# Designing a minibinder against a Bacillaceae group-specific protein

Our target was the group-specific protein from Bacillaceae.

Target sequence: MAIPYIDINNVLQKWAANDPPIEGFTVENVLASVHLPISKYEEVVDYLMRKRGYELIPLKMLLCPKNHKGPVFELDQPIDDEEIFECFCGEDYYYEPEKVLLVFNFTEDFKKEALKKKTISQERMLTLV

Starting binder: QESLEEMMRRQMKGYRTFPDANMIKAMLDIDLSPEQMARIEKAAEEARERARESGDPVEALRFLISRVKEILAAN

Modelled complex:
Amino acid sequence: MAIPYIDINNVLQKWAANDPPIEGFTVENVLASVHLPISKYEEVVDYLMRKRGYELIPLKMLLCPKNHKGPVFELDQPIDDEEIFECFCGEDYYYEPEKVLLVFNFTEDFKKEALKKKTISQERMLTLV
Amino acid sequence: QESLEEMMRRQMKGYRTFPDANMIKAMLDIDLSPEQMARIEKAAEEARERARESGDPVEALRFLISRVKEILAAN
């Protein structure tokens, strides 16, 4: 099955223009949104990583023992393995490599461009009325 | 610290988290009340449990979709 790059780009555009903007999304979120199986994970990651510094900011998120979203770090930022993190669910936990999730945010420039395109489309519709 | 490649390999073993309510709102392109947001967050938590227990993230996603449809239909 071929990777639907155009569909992925459209999804990212929509999410960047969301109110509030989508933050900390996963590769699995993208796969689900464009109806791709988990077997396409690596190919989609490769594509999203090519957008680093342009549309996307790759980050890492620490999950609590119950897999709730925790603090977010830069990819090259070491996570303090002596720190006790606290989850709203009551779990106190230490960093574990198995509990780190690759996530993405949008760059400010891309969010700005996505909102601009959304506004132009809305103005075009109003003009036709 | 773990390399990006090692992290990706670990994550390929299955879904670890599901869309939160804000993501679901974005995917459906609709407005949600605070009550609907709270119920959807609870359904997402249940879906994460199903995915973890079954090892089948597709079934867990179908469960989440069904629960979201029920929540939307109740209003």

Every structure and binding outcome here came from prediction, not measurement.

## The first helix and its neighbours

We began with Q11->W/R16->Q. Next to the starting design, our first incumbent, this candidate was predicted to bind worse. Binder Q11 had hydrogen-bonded to target Y41 and the L102 backbone, a job that bulky tryptophan might struggle to copy. Binder R16 had sat near the like charge of target K99. The new complex was too uncertain to apportion blame.

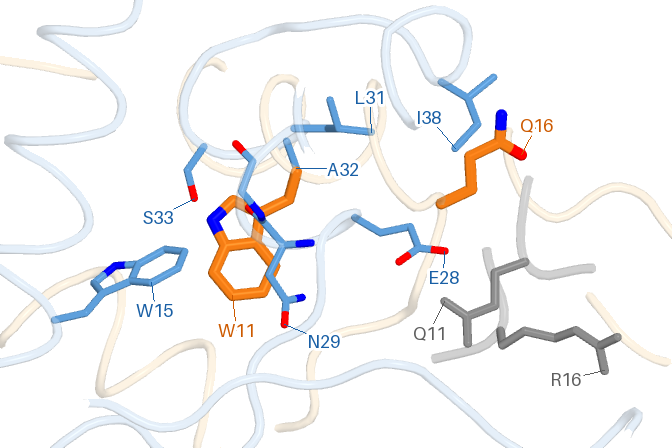
Q11->W/R16->Q overlaid on the earlier pose near target E28, N29 and I38, with old side chains gray, new ones orange and target residues blue. Here and below, any dashes link polar atoms that lie close in one sampled model; the description keeps to bonds found in a majority of the models.

In predicted binding, Q11->L/A26->I/M27->I underperformed the incumbent. Leucine removed the hydrogen-bonding amide at binder position 11, and isoleucine added bulk where A26 had rested against target I22. Binder M27 had only grazed target W15 and S33. No reliable arrangement emerged, so lost bonds and crowding remained guesses.

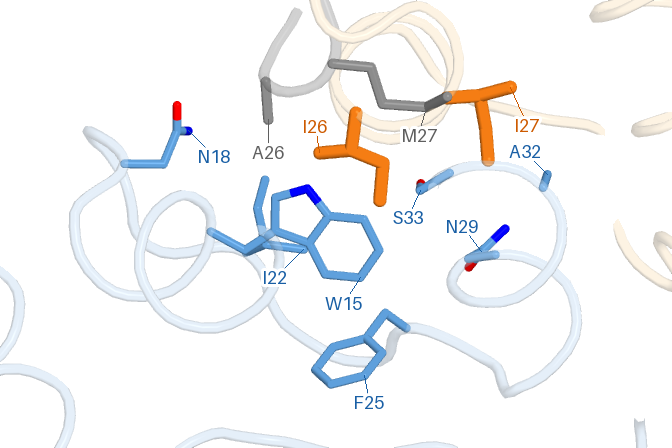
A26->I and M27->I beside target W15, I22 and S33.

My read on the prediction for Q1->L/E2->V/A26->Q: probably a loss in affinity. Binder Q1 had hydrogen-bonded to target Y95 and the I79 backbone, which a leucine side chain could not do. Binder E2 had brushed target P97, and glutamine enlarged position 26 beside target I22. The new contacts could not be established.

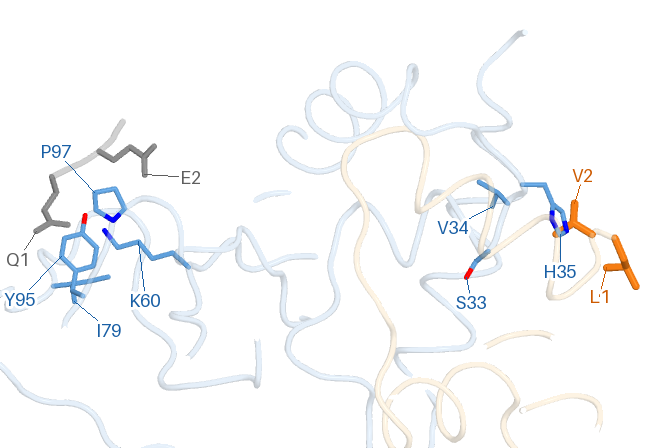
Q1->L and E2->V overlaid on the earlier pose, with target I79, Y95 and P97.

After R16->M, the binder showed rough parity with the incumbent in computed affinity. Methionine removed the positive charge near target K99 and leaned on target E28, while binder T17 reached target L63. Relieving that repulsion apparently bought little overall, and the starting design stayed.

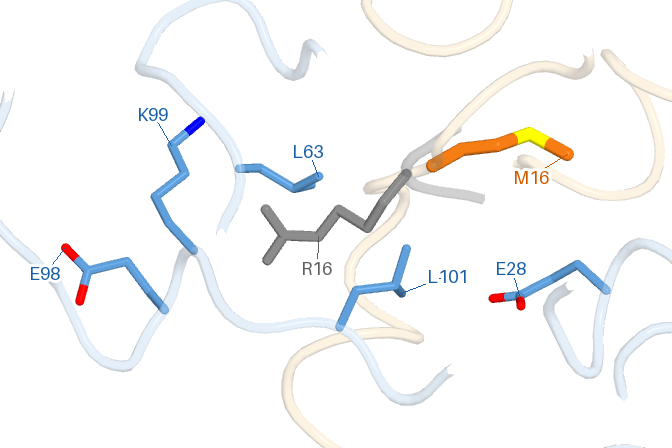
R16->M among target E28, L63 and K99.

M7->V/Y15->I/T17->G likely disfavored complex formation, according to the prediction. Binder M7 had lain across target K60, V100 and L102, and valine may have been too short to cover them. Binder Y15 and T17 had touched target E28 and L101, respectively. With three swaps and no trustworthy structure, the cause stayed open.

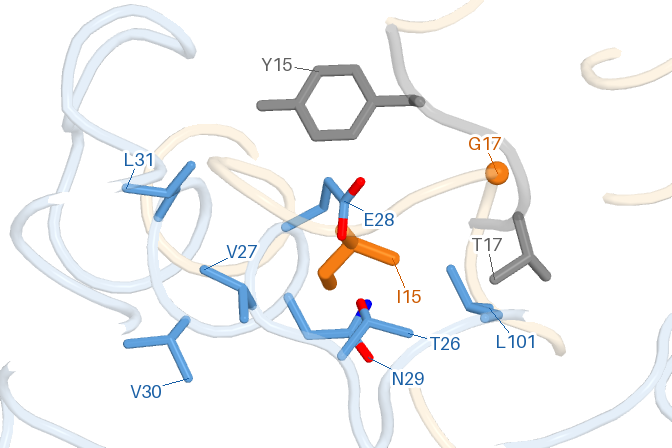
T17->G and Y15->I overlaid on the earlier pose near target T26, E28 and L101.

## The other helices and the hydrophobic patches

Next to the incumbent, N22->V/E45->H was predicted to bind worse. Binder N22 had sat against target P20, and binder E45 had hydrogen-bonded to target H68. Losing an amide and a carboxylate could have spoiled the polar fit, but this candidate could not be placed with confidence.

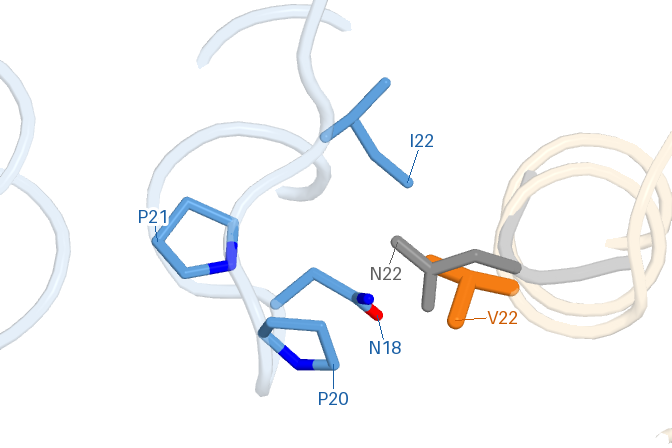
N22->V beside target N18, P20 and I22.

The L61->Q candidate's modelled binding outperformed the incumbent's. Binder L61, in the fourth helix, had only skimmed target A32, and glutamine made no lasting contact, so local contacts did not explain the gain. Elsewhere, binder M7 added target L101, and binder Y15 met target L63 and hydrogen-bonded to N67, although binder L4 left target M49. The benefit may have been indirect. This became our incumbent.

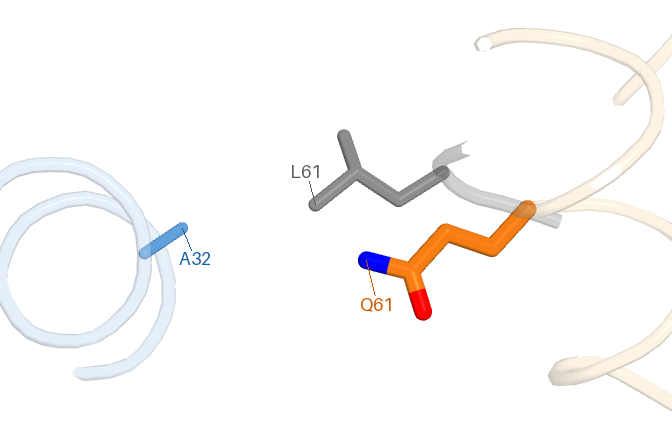
L61->Q near target A32.

Here was my read on M23->L: probably a loss in predicted affinity. In the second helix, binder M23 had nestled among target W15, I22, F25 and N29. Leucine no longer reached F25, and the hydrogen bond from the binder's A26 backbone to target W15 disappeared. Both side chains were hydrophobic, so I inferred that methionine's length and flexibility mattered.

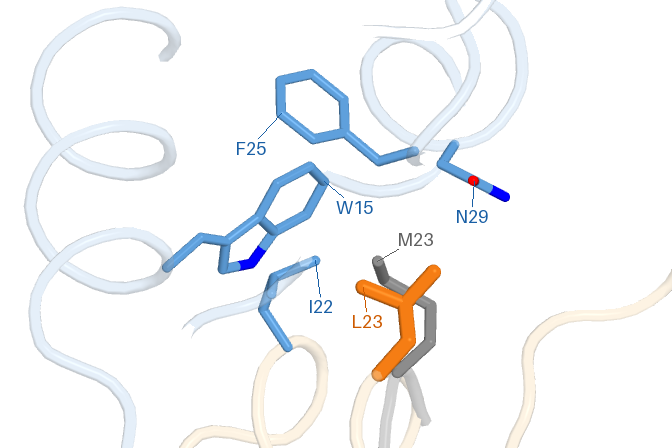
M23->L among target W15, I22, F25 and N29.

After Q1->M/M7->L, the binder was expected to lose affinity relative to the incumbent. Position 1 gave up target P78, Y95 and the I79 backbone bond, settling against D76 instead. Binder L7 kept target V100 and L102 but missed K60 and L101. Either the loosened tip or the reduced packing could have been responsible.

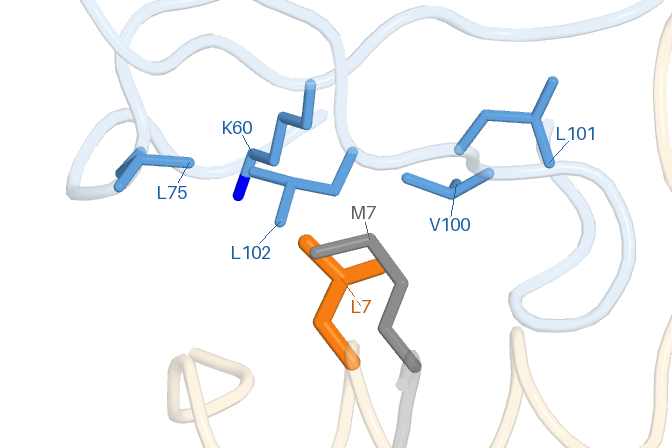
M7->L against target K60, V100, L101 and L102.

M7->I/R16->M likely favored complex formation, as modelled. Binder I7 retained target K60, V100, L101 and L102, perhaps covering them with less flexibility to lose on binding. Binder R16 had by now formed a salt bridge with target E28, which methionine surrendered without a steady replacement. R16->M alone had been neutral, hinting at isoleucine, but that was in a different background. Both swaps went forward.

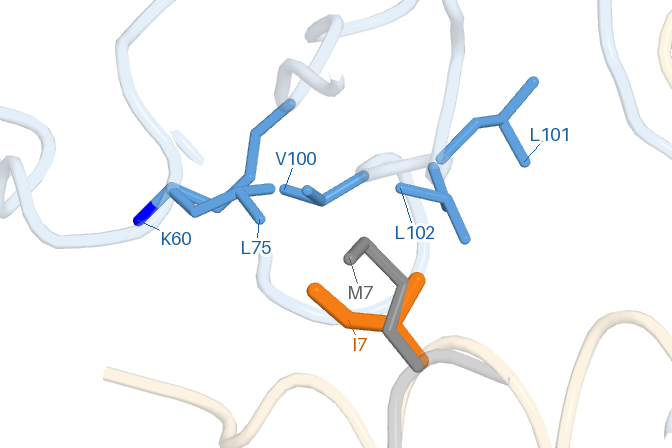
M7->I against target K60, V100, L101 and L102.

## The connecting loop and the helix before it

Next to the incumbent, T17->G/E45->D/K69->R bound better in the prediction. Glycine gave up most of the binder loop's packing against target L63 and L101. Binder D45 kept the hydrogen bond to target H68, while binder position 69 made no stable contact before or after. Elsewhere, binder A26 gained packing against target W15, and binder R48 bonded to the target's N67 backbone. All three swaps were kept, with none individually credited.

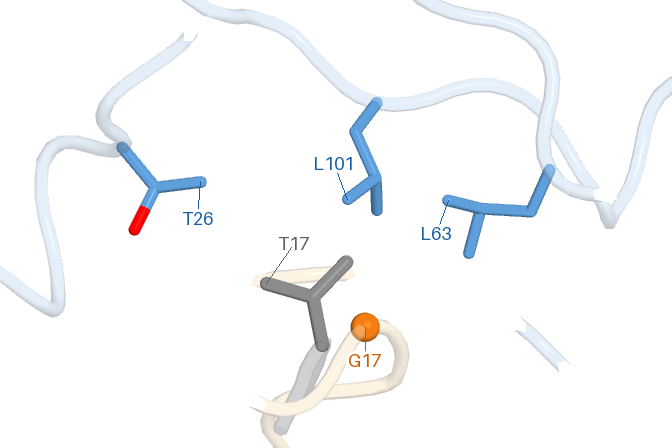
T17->G near target T26, L63 and L101.

In computed binding, G17->L underperformed the incumbent. You might have expected leucine to fill the space by target L63 and L101, but it merely brushed N29. The backbone bonds linking binder A26 to target W15 and binder R48 to target N67 both vanished. Perhaps the bulkier, less flexible loop seated the following helices less well.

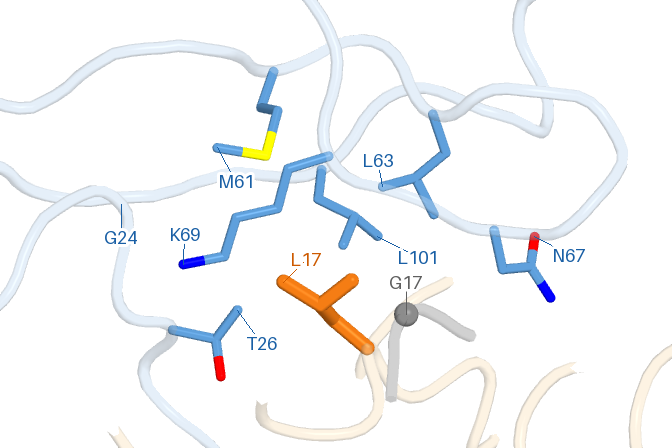
G17->L with target T26, L63, N67 and L101.

My read on M8->R/M12->L: probably a large loss in modelled affinity. Binder M8 had packed against target Y41, V45 and L102, with binder M12 against Y41 and E42. In a shifted pose, R8 formed a salt bridge with target D46, and L12 moved to target E28 and L101. The new polar contacts apparently could not repay the disrupted hydrophobic packing, though neither swap was tested alone.

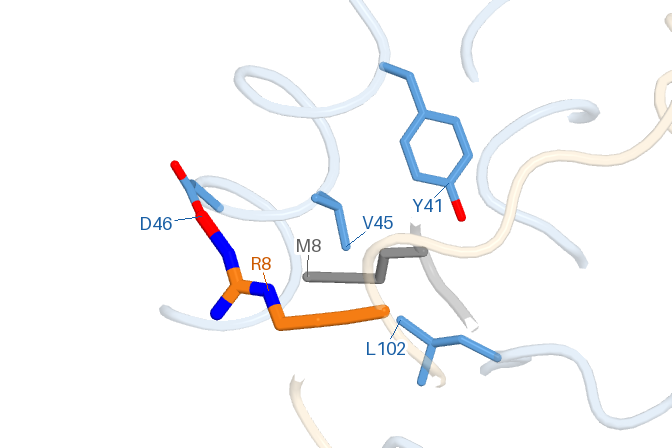
M8->R among target Y41, V45, D46 and L102.

After I7->V/R10->D/Y15->F, predicted affinity fell far below the incumbent's. Binder R10 had hydrogen-bonded to the target backbone at P97, E98 and V100, and a short, acidic aspartate side chain could not donate such bonds. Valine also trimmed position 7, while phenylalanine removed a hydroxyl near target E28. No dependable structure showed which mattered.

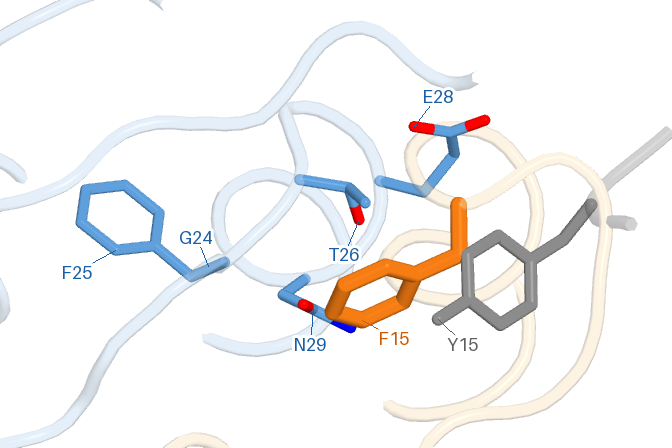
Y15->F overlaid on the earlier pose near target T26, E28 and N29.

E2->K/G17->A/P19->E likely disfavored complex formation in the calculation. Binder E19 gained a hydrogen bond to target N29, but K2 lost target P97 and A17 found no steady partner. Binder Q1 also let go of target P78, I79 and Y95. Reversing the charge next door may have unsettled that tip, although the loop swaps could have contributed.

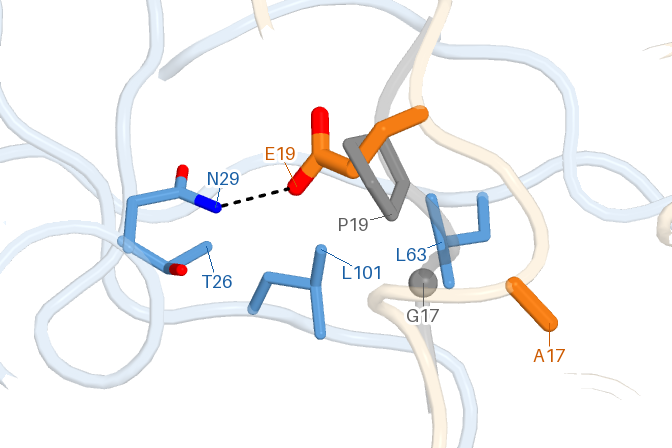
P19->E and G17->A near target N29, L63 and L101.

Next to the incumbent, Q11->L alone was predicted to bind far worse. Binder Q11 had packed among target E28, Y41, L101 and L102, hydrogen-bonding to E28 and the L102 backbone. With leucine, the binder shifted, position 11 only grazed target N29 and A32, and binder Q1 lost its hold. This isolated swap suggested that glutamine's amide helped position the whole helix, something similar bulk could not do.

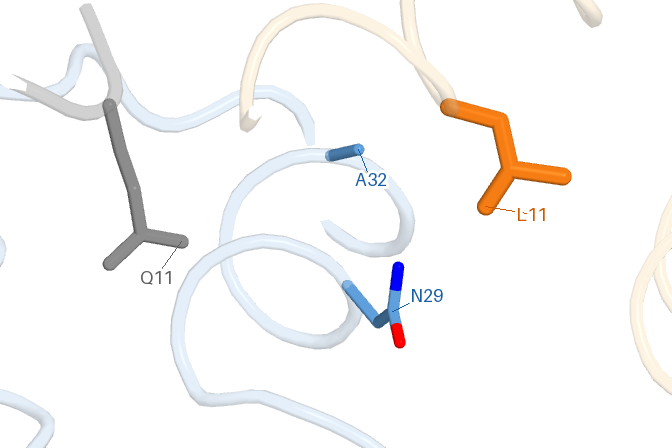
Q11->L near target N29 and A32, with the old binder overlaid on the new pose.

## Around the target's W15 and E28

The M8->S/M23->Q candidate's predicted binding greatly underperformed the incumbent's. Serine kept target Y41 but lost V45 and L102. Glutamine abandoned the patch around target W15 and I22, hydrogen-bonding instead to target K69 and the E23 backbone. Making both hydrophobic anchors polar apparently cost more than those bonds returned.

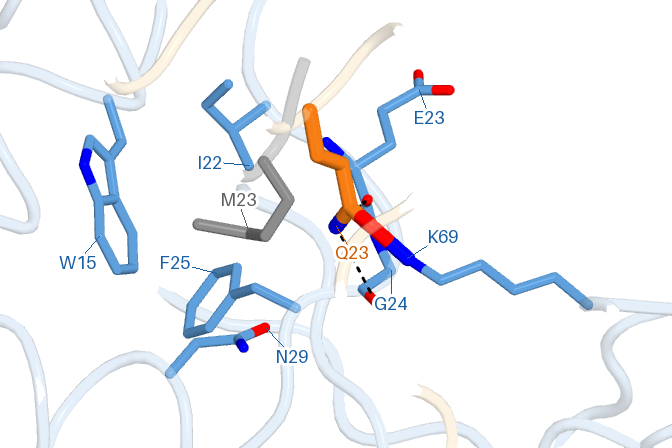
M23->Q with target W15, I22, E23 and K69.

Here was my read on Y15->G/I65->M: probably a large gain in computed affinity. Binder Y15 had scarcely touched target E28; now the backbones of binder G15 and M16 both hydrogen-bonded to it. M16 also settled against target L101, and binder Q11 switched a hydrogen bond from target E28 to Y41. Glycine plausibly let the loop turn its backbone toward the acid. Binder position 65 had no steady contact either way, though an indirect contribution remained possible. Both swaps went forward.

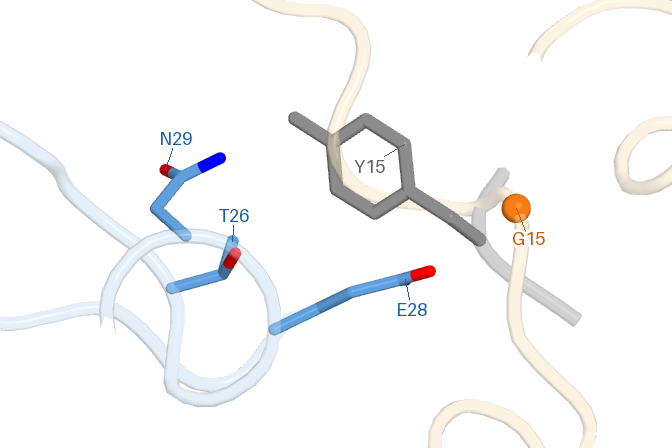
Y15->G beside target T26, E28 and N29.

After K13->P/A26->P, the binder showed a large predicted loss in affinity relative to the incumbent. Binder K13 had only brushed target I38, whereas A26 had touched target W15 and I22 and bonded to W15 through its backbone. Both prolines fell within helices and, lacking a backbone NH, may have distorted them. The complex was too uncertain to confirm that.

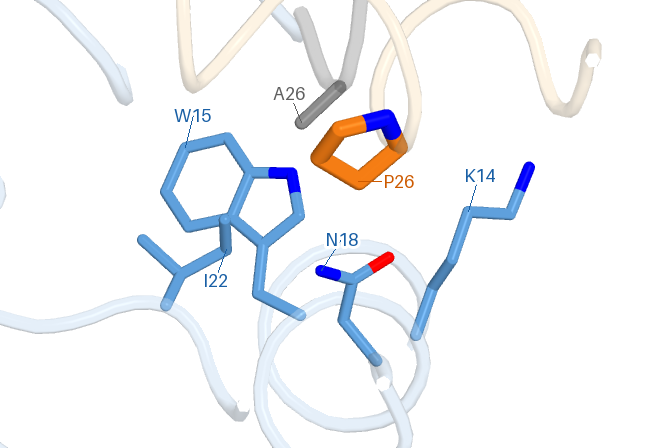
A26->P near target K14, W15 and I22.

## The whole interface

The best design was the Y15->G/I65->M candidate, which also carried L61->Q, M7->I/R16->M and T17->G/E45->D/K69->R. It was predicted to bind far better than the start, with a confidently modelled interface.

Final binder: QESLEEIMRRQMKGGMGFPDANMIKAMLDIDLSPEQMARIEKAADEARERARESGDPVEAQRFLMSRVREILAAN

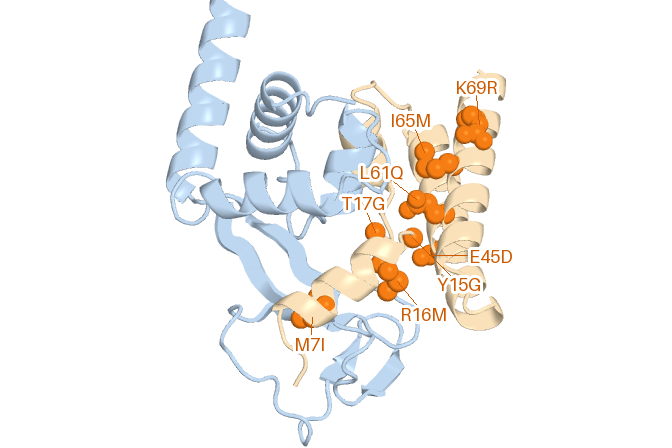
The final complex, with the target pale blue, the binder pale orange and side chains that differ from the start as orange spheres.

So what did this target want? The predictions favored a first helix with a hydrophobic face: binder I7 against target K60 and V100 through L102, with binder M8 and M12 around target Y41. They also favored polar side chains able to reach the target's backbone: Q1 to target I79, R10 to target P97 and V100, and, most clearly, Q11 to target L102.

In the second helix, they favored a long, flexible M23 against target W15, I22 and N29, with small A26 alongside. In the loop, the best design had glycines at 15 and 17 and offered backbone bonds to target E28, although both glycines arrived with other swaps. Binder Q61 ultimately bonded to E28 too, while binder D45 and R48 held the target's loop at N67 and H68.

The swaps most clearly disfavored were leucines at binder positions 11, 17 and 23, each tested alone. Combined swaps also argued against polar residues at 8 and 23, an acid at 10, a hydrophobic residue at 1, and prolines within the helices. Overall, the predictions favored preserving the anchors and letting the loop's backbone meet the target.